Scientist: How does a nanobody grip a site that mixes proline, tryptophan and leucine with charged side chains and exposed backbone? It has to cover the greasy parts without stranding the polar ones. The target is a multiubiquitin domain-containing protein from Propionibacteriales, possibly just one domain of it.

The target sequence is: MITATTETQKGPKHEVNLDGDVQPWPNPTITVPEIRGLAGWGEDQPVVMVDLKTNDERDLREDEVIDLKPGRGFSKKVKFKRGAK

The starting nanobody is: QVQLQESGGGLVQAGGSLRLSCAASGTISSNTLDGWYRQAPGKQREWVAGINGRGFTFYADFVKGRFTISRDNAKNTVFLQMNSLKPEDTAVYYCNREIAGLGDGDDPWGKGTQVTVSS

Here is the predicted structure of the unmutated complex.
């Protein structure tokens, strides 16, 4: 544990990209239930993390704590597209 | 300018309750996050609870069900109901309102309201 300096900081310093909808968030980390609540998704909705540069997706576990970093977004886990070429 | 005024603090014995209020100006949008923060002497200001523009609520782990955030939209007022208070809850409590994506950097903090919990 690192002893932090005593600098006072203003409110939320982080943002969460939720399928393109950007919301403020007060912590450097977020959990899957928090993502659902912030997005207004259902309690059982599976969530994926999306690398916004590559579009790679990763399924998130229910007990995961995720660091908020630039280039990360979150989406509902969706079915395959119908009629894929 | 958005203005925020905290009230409701005071001295209470351990195990007691207080209800804090935050009167705000301005409008609530879908990307608004209202929050309560606290700062004890010699410590960093820490987040306590939040309520977003859609009414979803969030709590820091140390709250453990003892505090409840709510908002009365008609009065543009955010509340923090604090139950089962402990001496370690002693701090100045502040409210804050953030809106994502606007980029306005003027997030004023008020004077806060002192909460003191005696053993």
């Amino acid at each position: 544990m690192i002893t932090a300096t005593t600098e006072t900081q203003k409110g939320p310093k982080h943002e969460v990209n939720l399928d393109g909808d950007v919301q403020p968030w007060p912590n450097p980390t977020i959990t899957v239930p928090e993502i659902r609540g912030l997005a207004g998704w259902g309690e059982d909705q599976p969530v994926v993390m999306v690398d916004l540069k590559t579009n790679d997706e990763r399924d998130l576990r229910e007990d995961e704590v995720i660091d908020l970093k630039p280039g990360r977004g979150f989406s509902k886990k969706v079915k395959f597209k119908r009629g894929a070429k | 300018q958005v203005q925020l005024q905290e009230s409701g603090g005071g001295l209470v014995q351990a195990g007691g309750s207080l209800r804090l209020s935050c009167a705000a100006s301005g409008t609530i949008s879908s990307n608004t996050l209202d929050g309560w923060y606290r700062q004890a002497p010699g410590k960093q200001r820490e987040w306590v609870a939040g309520i977003n523009g859609r009414g979803f609520t969030f709590y820091a782990d140390f709250v453990k069900g003892r505090f409840t955030i709510s908002r009365d939209n008609a009065k543009n007022t955010v509340f923090l109901q604090m139950n089962s208070l402990k001496p370690e809850d002693t701090a100045v409590y502040y409210c804050n309102r953030e809106i994502a994506g606007l980029g306005d950097g003027d997030d004023p903090w008020g004077k806060g309201t002192q909460v003191t919990v005696s053993s």

Colleague: Every structure and outcome here is a computational prediction, with no binding measurement behind it. Numbering runs sequentially along each chain, without an antibody scheme. Each trial makes one or more swaps in the best binder so far, the incumbent, and is compared with it.

Scientist: Take Leu102Gly, in the binder's CDR3 loop. The leucine has no consistent contact with the target.

Colleague: It scores below the incumbent, and the variant cannot be placed reliably on the target. Contacts don't explain that, though glycine may make the loop too flexible.

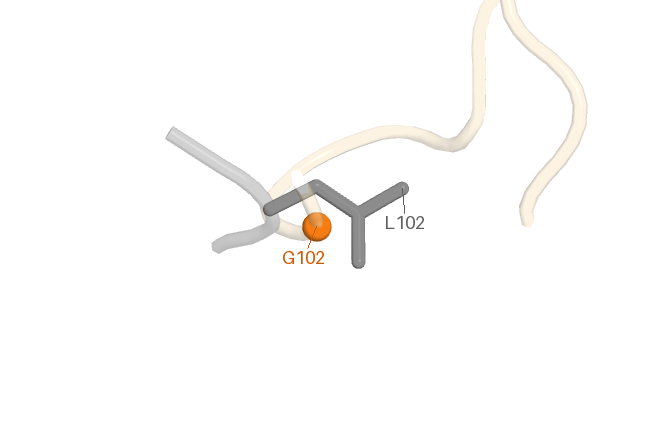
Binder swap Leu102Gly, with no target residue near enough to draw; close-ups show old side chains in gray, new ones in orange and target residues in blue. Dashes in these pictures mark polar contacts in a single prediction; the text counts only contacts that most of the models share.

Scientist: What about Asp107Ile? That CDR3 aspartate lies against target Lys10.

Colleague: The two score about level, so the incumbent stays. Isoleucine only grazes Lys10, which suggests the original contact contributes little in this design.

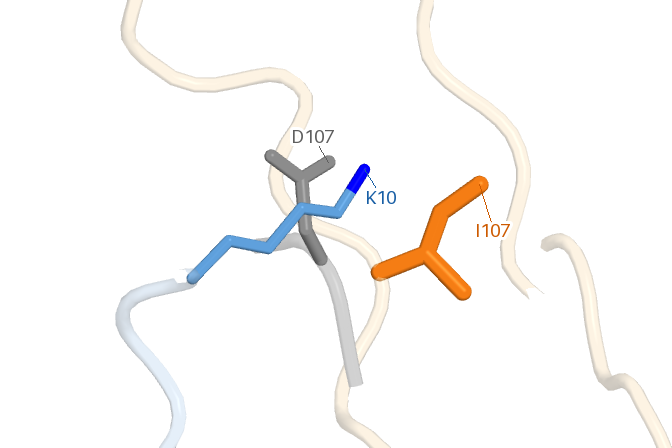
Asp107Ile near target Lys10, with the old binder laid onto the new pose.

Scientist: In CDR2, Phe58 rests against target Trp25, Gly37 and Leu38. How does Phe58Ser fare?

Colleague: Below the incumbent, with no dependable binding arrangement. A small polar serine probably cannot cover the hydrophobic patch as the ring does.

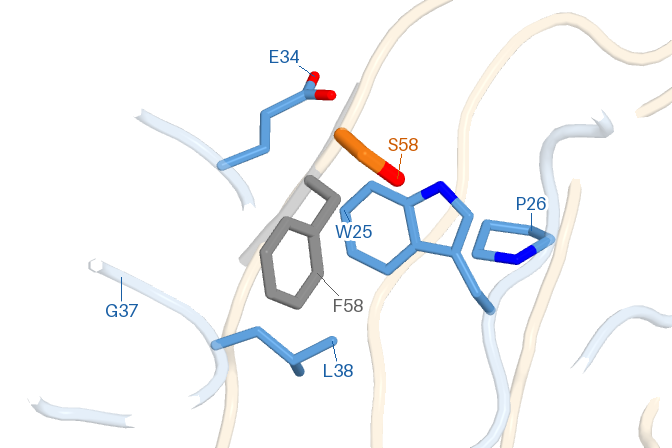
Phe58Ser with target Trp25, Pro26, Glu34, Gly37 and Leu38.

Scientist: And Arg54Val, also in CDR2? The arginine forms a salt bridge with target Asp21 and hydrogen bonds to the backbone of target Leu38 and Ala39.

Colleague: That scores below the incumbent, and its placement is uncertain. Valine has no charge or side-chain hydrogen bond donor, so it presumably leaves those partners unmet.

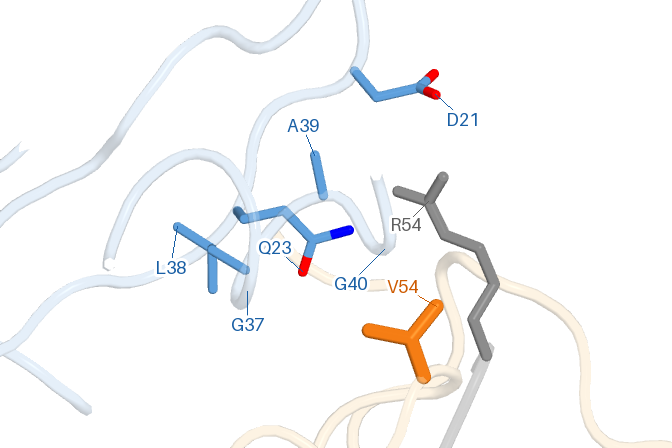
Arg54Val with target Asp21, Leu38, Ala39 and their neighbours.

Scientist: What happens with Ser30Leu+Arg54Phe? It replaces the same arginine along with a CDR1 serine whose backbone hydrogen bonds to target Gln23.

Colleague: The pair falls far below the incumbent and yields no trustworthy pose. An aromatic ring is probably no substitute for arginine's polar tip either, but the leucine's share of the loss can't be separated out.

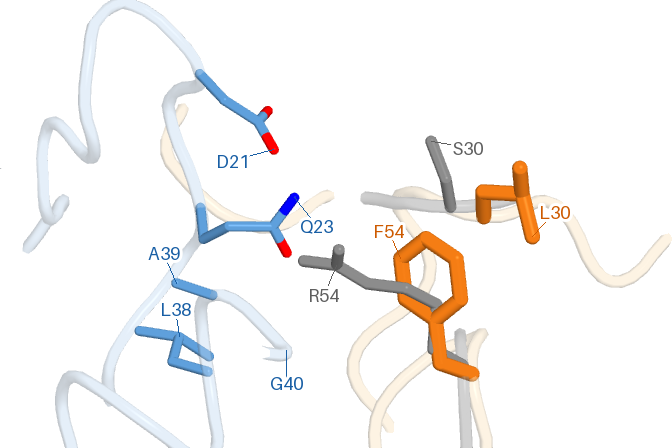
Ser30Leu+Arg54Phe laid onto the earlier design's pose, near target Asp21, Gln23, Leu38 and Ala39.

Scientist: Leu33 in CDR1 lies along target Pro24, Trp25 and Pro26. What does Leu33Val do?

Colleague: It puts the design below the incumbent, with the pose left in doubt. Valine is still hydrophobic, but it is shorter and may not reach those rings as well.

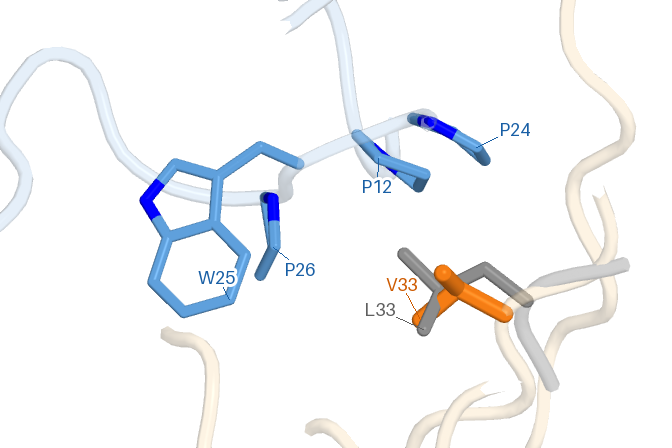
Leu33Val with target Pro12, Pro24, Trp25 and Pro26.

Scientist: Consider Phe56Tyr+Ala100Asp. The CDR2 phenylalanine covers target Gly37 and Gly40, while the CDR3 alanine sits against target Val22, Gln23 and Pro24.

Colleague: This scores below the incumbent, and no clear arrangement emerges. Both swaps put polar groups where nonpolar side chains meet the target, so either could carry a cost for shedding water.

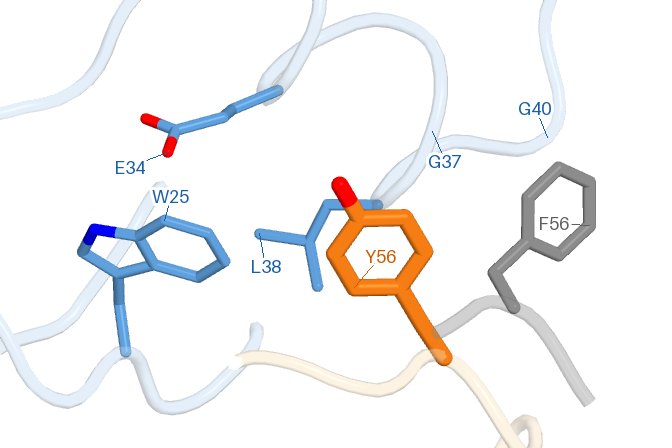
Phe56Tyr with target Trp25, Glu34, Gly37, Leu38 and Gly40.

Scientist: How about Leu33Ile+Phe58Gly? That changes the leucine along target Pro24 to Pro26 and the ring over target Trp25, Gly37 and Leu38.

Colleague: It comes out roughly even and isn't carried forward. The binder shifts. Ile33 keeps the leucine's partners and adds target Lys13, while Gly58 just brushes target Pro26 and Asn27. Binder Trp47 meets target Pro12, binder Asn52 hydrogen bonds to the target's Pro24 backbone, and binder Arg54 leans on target Leu38. In exchange, the binder loses Ser30's hydrogen bond, Arg54's salt bridge and Phe56's contact with target Gly40. The different pose may compensate for the missing ring.

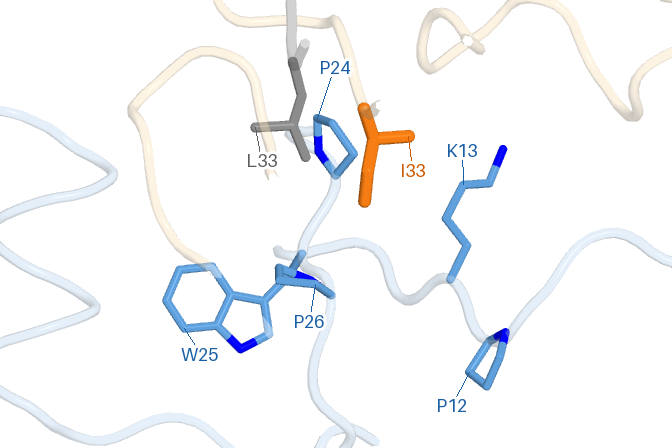
Leu33Ile with target Pro12, Lys13, Pro24, Trp25 and Pro26.

Scientist: Next is Asn31Lys+Asp104Gly. The CDR1 asparagine skims target Val22, Gln23 and Pro24, and the CDR3 aspartate has no regular partner.

Colleague: The pair scores above the incumbent and replaces it. Lys31 forms a salt bridge with target Asp21 and a hydrogen bond to the target's Val22 backbone. Gly104 lightly touches target Lys13, and binder Asn96 gains a hydrogen bond to target Lys10. Lysine's reach and charge offer a plausible explanation, although neither swap is tested alone.

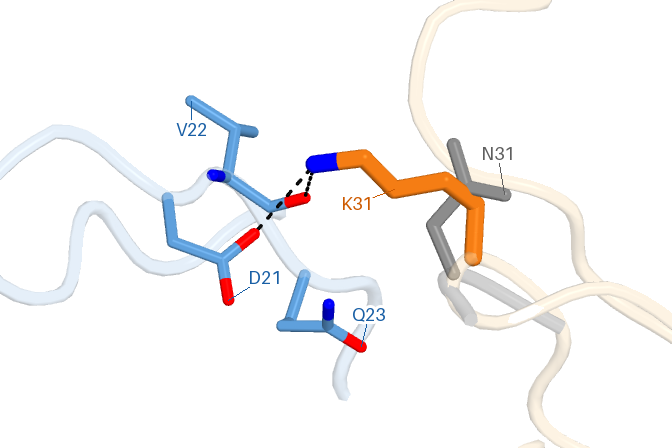
Asn31Lys with target Asp21, Val22 and Gln23.

Scientist: On that background, what about Ala100His+Gly105Arg in CDR3? The alanine now contacts target Gln23 and Pro24, and the glycine grazes target Gly11.

Colleague: The result is far below the incumbent, without a reliable pose. Both small residues become bulky, so crowding is possible, as is a change in loop shape.

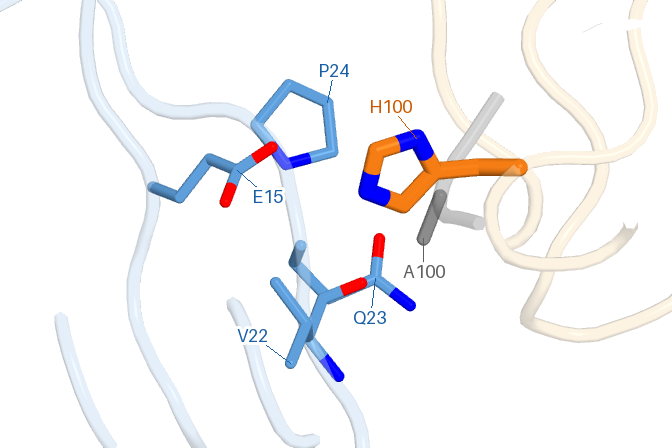
Ala100His with target Glu15, Val22, Gln23 and Pro24.

Scientist: And Gly103Asp? This CDR3 glycine makes only faint contact with target Lys13.

Colleague: It scores above the incumbent and is kept, joining Lys31 and Gly104. Asp103 has no persistent target contact, so the contacts don't explain the gain. An effect on loop shape or overall charge is only a guess.

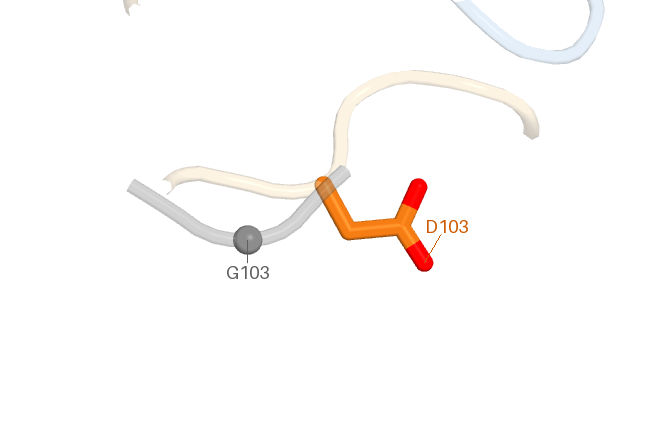
Gly103Asp, with no target residue close enough to draw.

Scientist: What comes of Phe56His+Asp106Gln? The ring covers target Gly37 and Gly40, and the CDR3 aspartate makes a backbone hydrogen bond to target Gln9.

Colleague: Together they land far below the new incumbent. The pose moves, His56 sits against target Leu38 instead, and Gln106 has no lasting contact. Binder Phe58 also loses target Gly37. Glycines leave backbone open to a flat ring, and the more polar histidine may suit that surface less well, but either swap could be responsible.

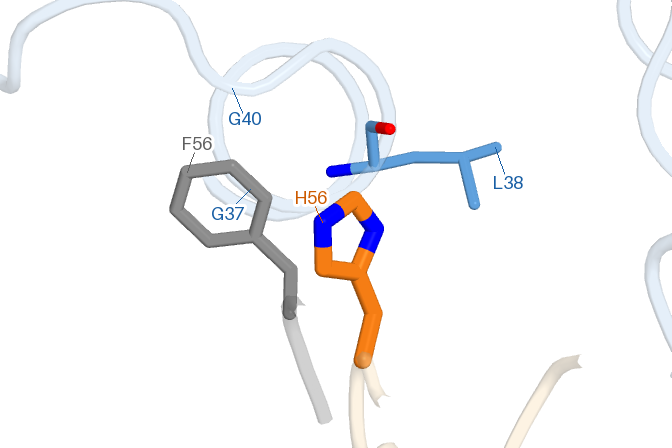
Phe56His with target Gly37, Leu38 and Gly40.

Scientist: What about Phe56Trp alone, replacing the ring over those same glycines?

Colleague: Tryptophan scores below phenylalanine. It contacts target Trp25, Gly37 and Leu38 in a shifted pose, where binder Phe58 trades target Gly37 for Pro26. The binder's Ser30 hydrogen bond and Arg54 salt bridge disappear. The larger ring seems to find its own contacts at the expense of others.

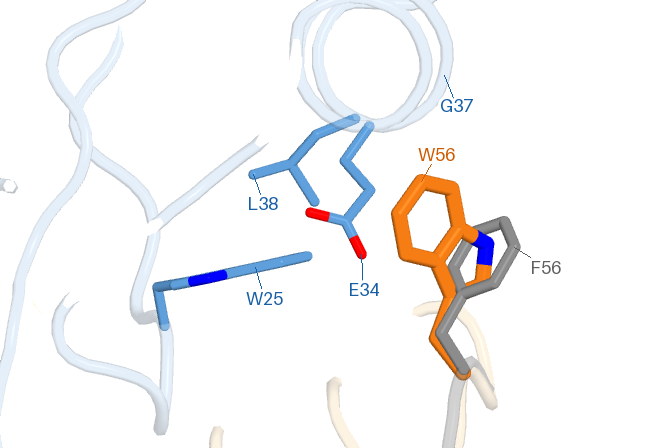
Phe56Trp with target Trp25, Glu34, Gly37 and Leu38, the old binder laid onto the new pose.

Scientist: And Phe56Ile+Asp106Glu? Again, the old contacts are with the two target glycines and Gln9.

Colleague: That design drops far below the incumbent. Ile56 hardly reaches target Gly37 and Leu38, and Glu106 holds no stable contact despite keeping the charge. The swaps aren't separated, but the variants at binder position 56 are all consistent with a preference for a flat, nonpolar ring of phenylalanine's size.

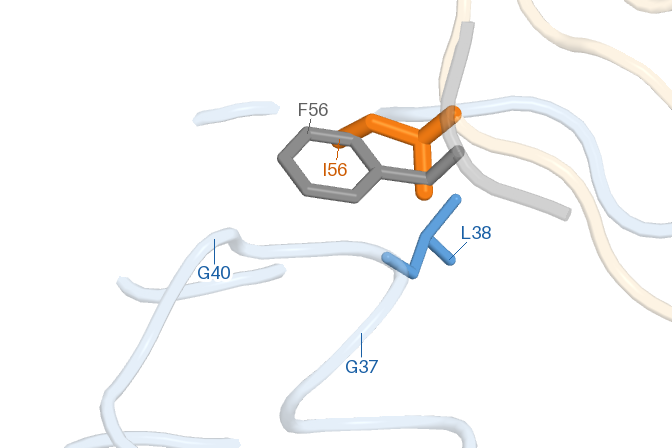
Phe56Ile with target Gly37, Leu38 and Gly40.

Scientist: In this incumbent, binder Leu102 makes a backbone hydrogen bond to target Lys13. How does Leu102Pro compare?

Colleague: It scores below, and that bond is gone. Proline lacks a backbone amide hydrogen and restricts the chain's angles. Since glycine also loses here, the loop may need a conformation that leucine supports better than either.

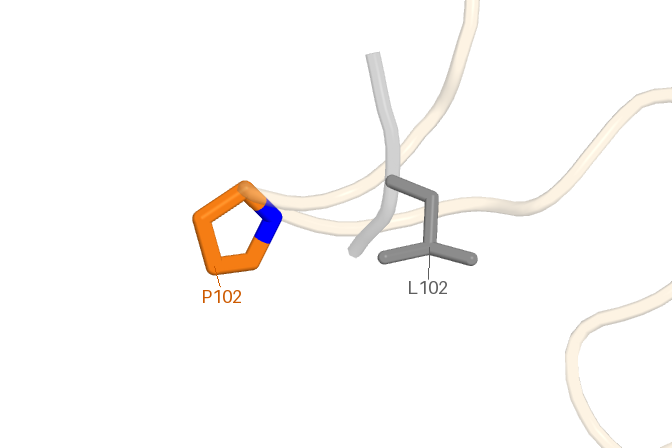
Leu102Pro, with the old binder laid onto the new pose and no target residue near enough to draw.

Scientist: What about Lys31Arg+Pro108Leu? The lysine engages target Asp21 and the Val22 backbone, while the CDR3 proline brushes target Thr8, Gln9 and Lys10.

Colleague: Far below the incumbent, and the binder's position becomes uncertain. Arginine's broader tip may fit poorly, or losing proline may loosen CDR3. This trial can't distinguish the two.

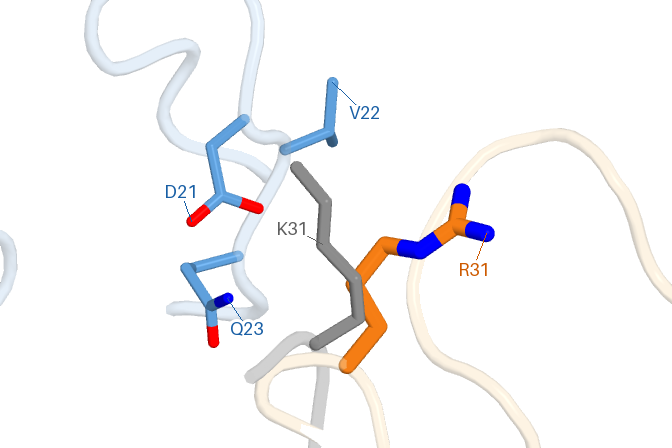
Lys31Arg with target Asp21, Val22 and Gln23.

Scientist: Take Arg54Lys. The arginine currently pairs with target Asp21 and hydrogen bonds to the target's Leu38 backbone.

Colleague: This single swap scores far below the incumbent. Lysine keeps the salt bridge but loses the backbone bond. Charge alone appears insufficient: arginine's branched guanidinium group can serve separate partners at once, which would also account for the losses with valine and phenylalanine.

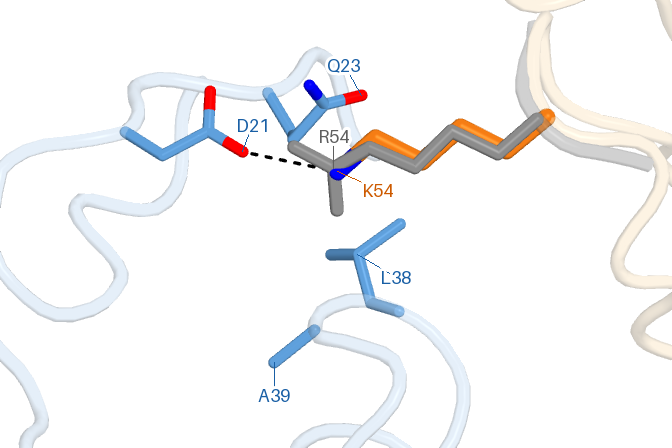
Arg54Lys with target Asp21, Gln23, Leu38 and Ala39.

Scientist: Glu98 in CDR3 lies against target Lys13 and Pro24. What does Glu98Leu do?

Colleague: It lifts the design above the incumbent and is carried forward. Leu98 retains those partners and adds target Trp25 and Pro26. Elsewhere, binder Arg54 settles against target Ala39, and binder Asp107 meets target Lys13 and forms a salt bridge. Leucine probably suits the proline and tryptophan rings better than a carboxylate, which is costly to bury.

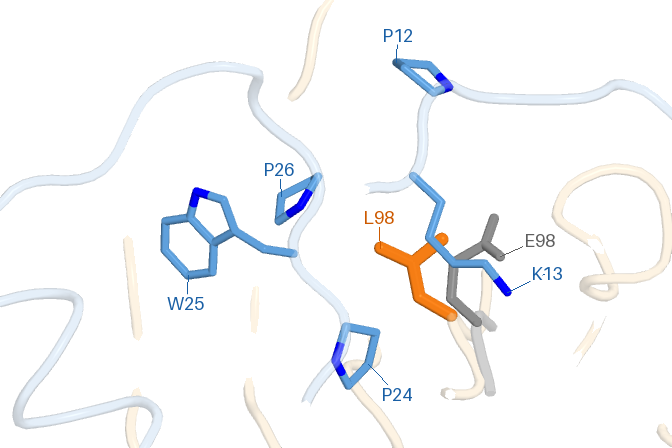
Glu98Leu with target Pro12, Lys13, Pro24, Trp25 and Pro26.

Scientist: And Phe58Leu? The ring now touches target Trp25, Glu34, Gly37 and Leu38.

Colleague: Leucine scores below the incumbent and keeps only Trp25. Binder Phe56 picks up target Trp25 and Leu38 but leaves Gly40, and binder Asn52 loses a hydrogen bond to the target's Gly37 backbone. In this pose, the ring's breadth seems to matter as well as its hydrophobicity.

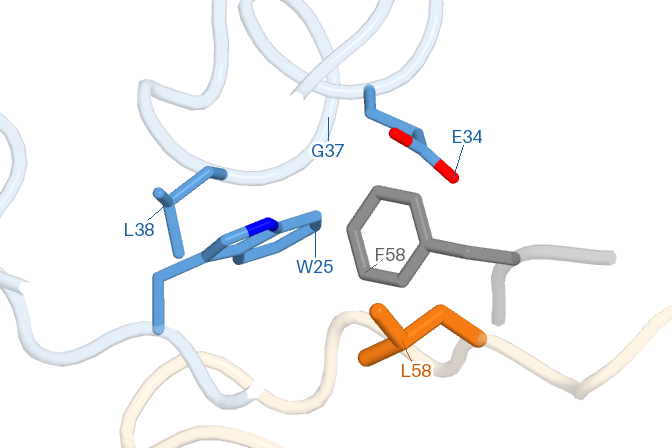
Phe58Leu with target Trp25, Glu34, Gly37 and Leu38.

Scientist: Which design is best overall?

Colleague: The one carrying Asn31Lys+Glu98Leu+Gly103Asp+Asp104Gly. It scores far above the starting nanobody, and its interface is predicted with confidence, though whether it really binds is unknown.

Its sequence is: QVQLQESGGGLVQAGGSLRLSCAASGTISSKTLDGWYRQAPGKQREWVAGINGRGFTFYADFVKGRFTISRDNAKNTVFLQMNSLKPEDTAVYYCNRLIAGLDGGDDPWGKGTQVTVSS

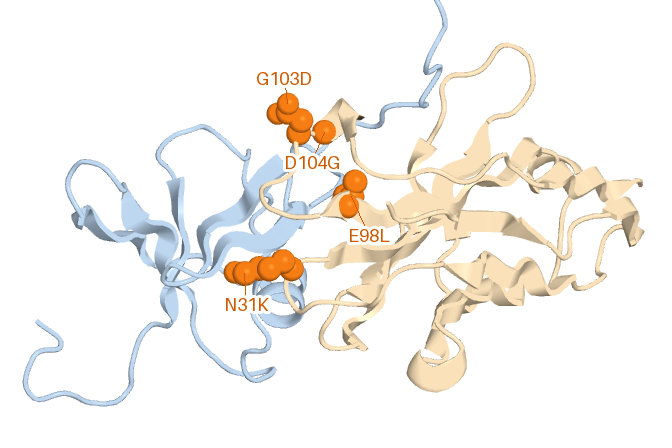
The whole final complex, with the target pale blue, the binder pale orange and side chains that differ from the start as orange spheres.

Scientist: So what does this target want from a binder?

Colleague: The predictions favor a hydrophobic centre with well-matched polar contacts around it. Leucines at binder positions 33 and 98 cover the target's Pro24 to Pro26 stretch, with a small alanine at 100 alongside. Phenylalanines at binder positions 56 and 58 cover the region around target Gly37, with Phe58 also reaching target Trp25. For target Asp21, the predictions favor arginine at binder position 54, where it also hydrogen bonds to target backbone, and probably lysine at 31.

In CDR3, the favored design has binder Ile99, Gly101 and Leu102 making backbone hydrogen bonds to target Lys13 or Glu15, and binder Asp107 pairing with that lysine. It also carries Asp103 and Gly104, whose roles remain unclear.

The predictions argue against glycine or proline at binder position 102, shortening Leu33, replacing either phenylalanine while relying on this pose, and treating lysine as equivalent to Arg54. Bulk or charge at binder position 100 and changes to Asp106 also look unfavorable, though that evidence comes only from paired swaps.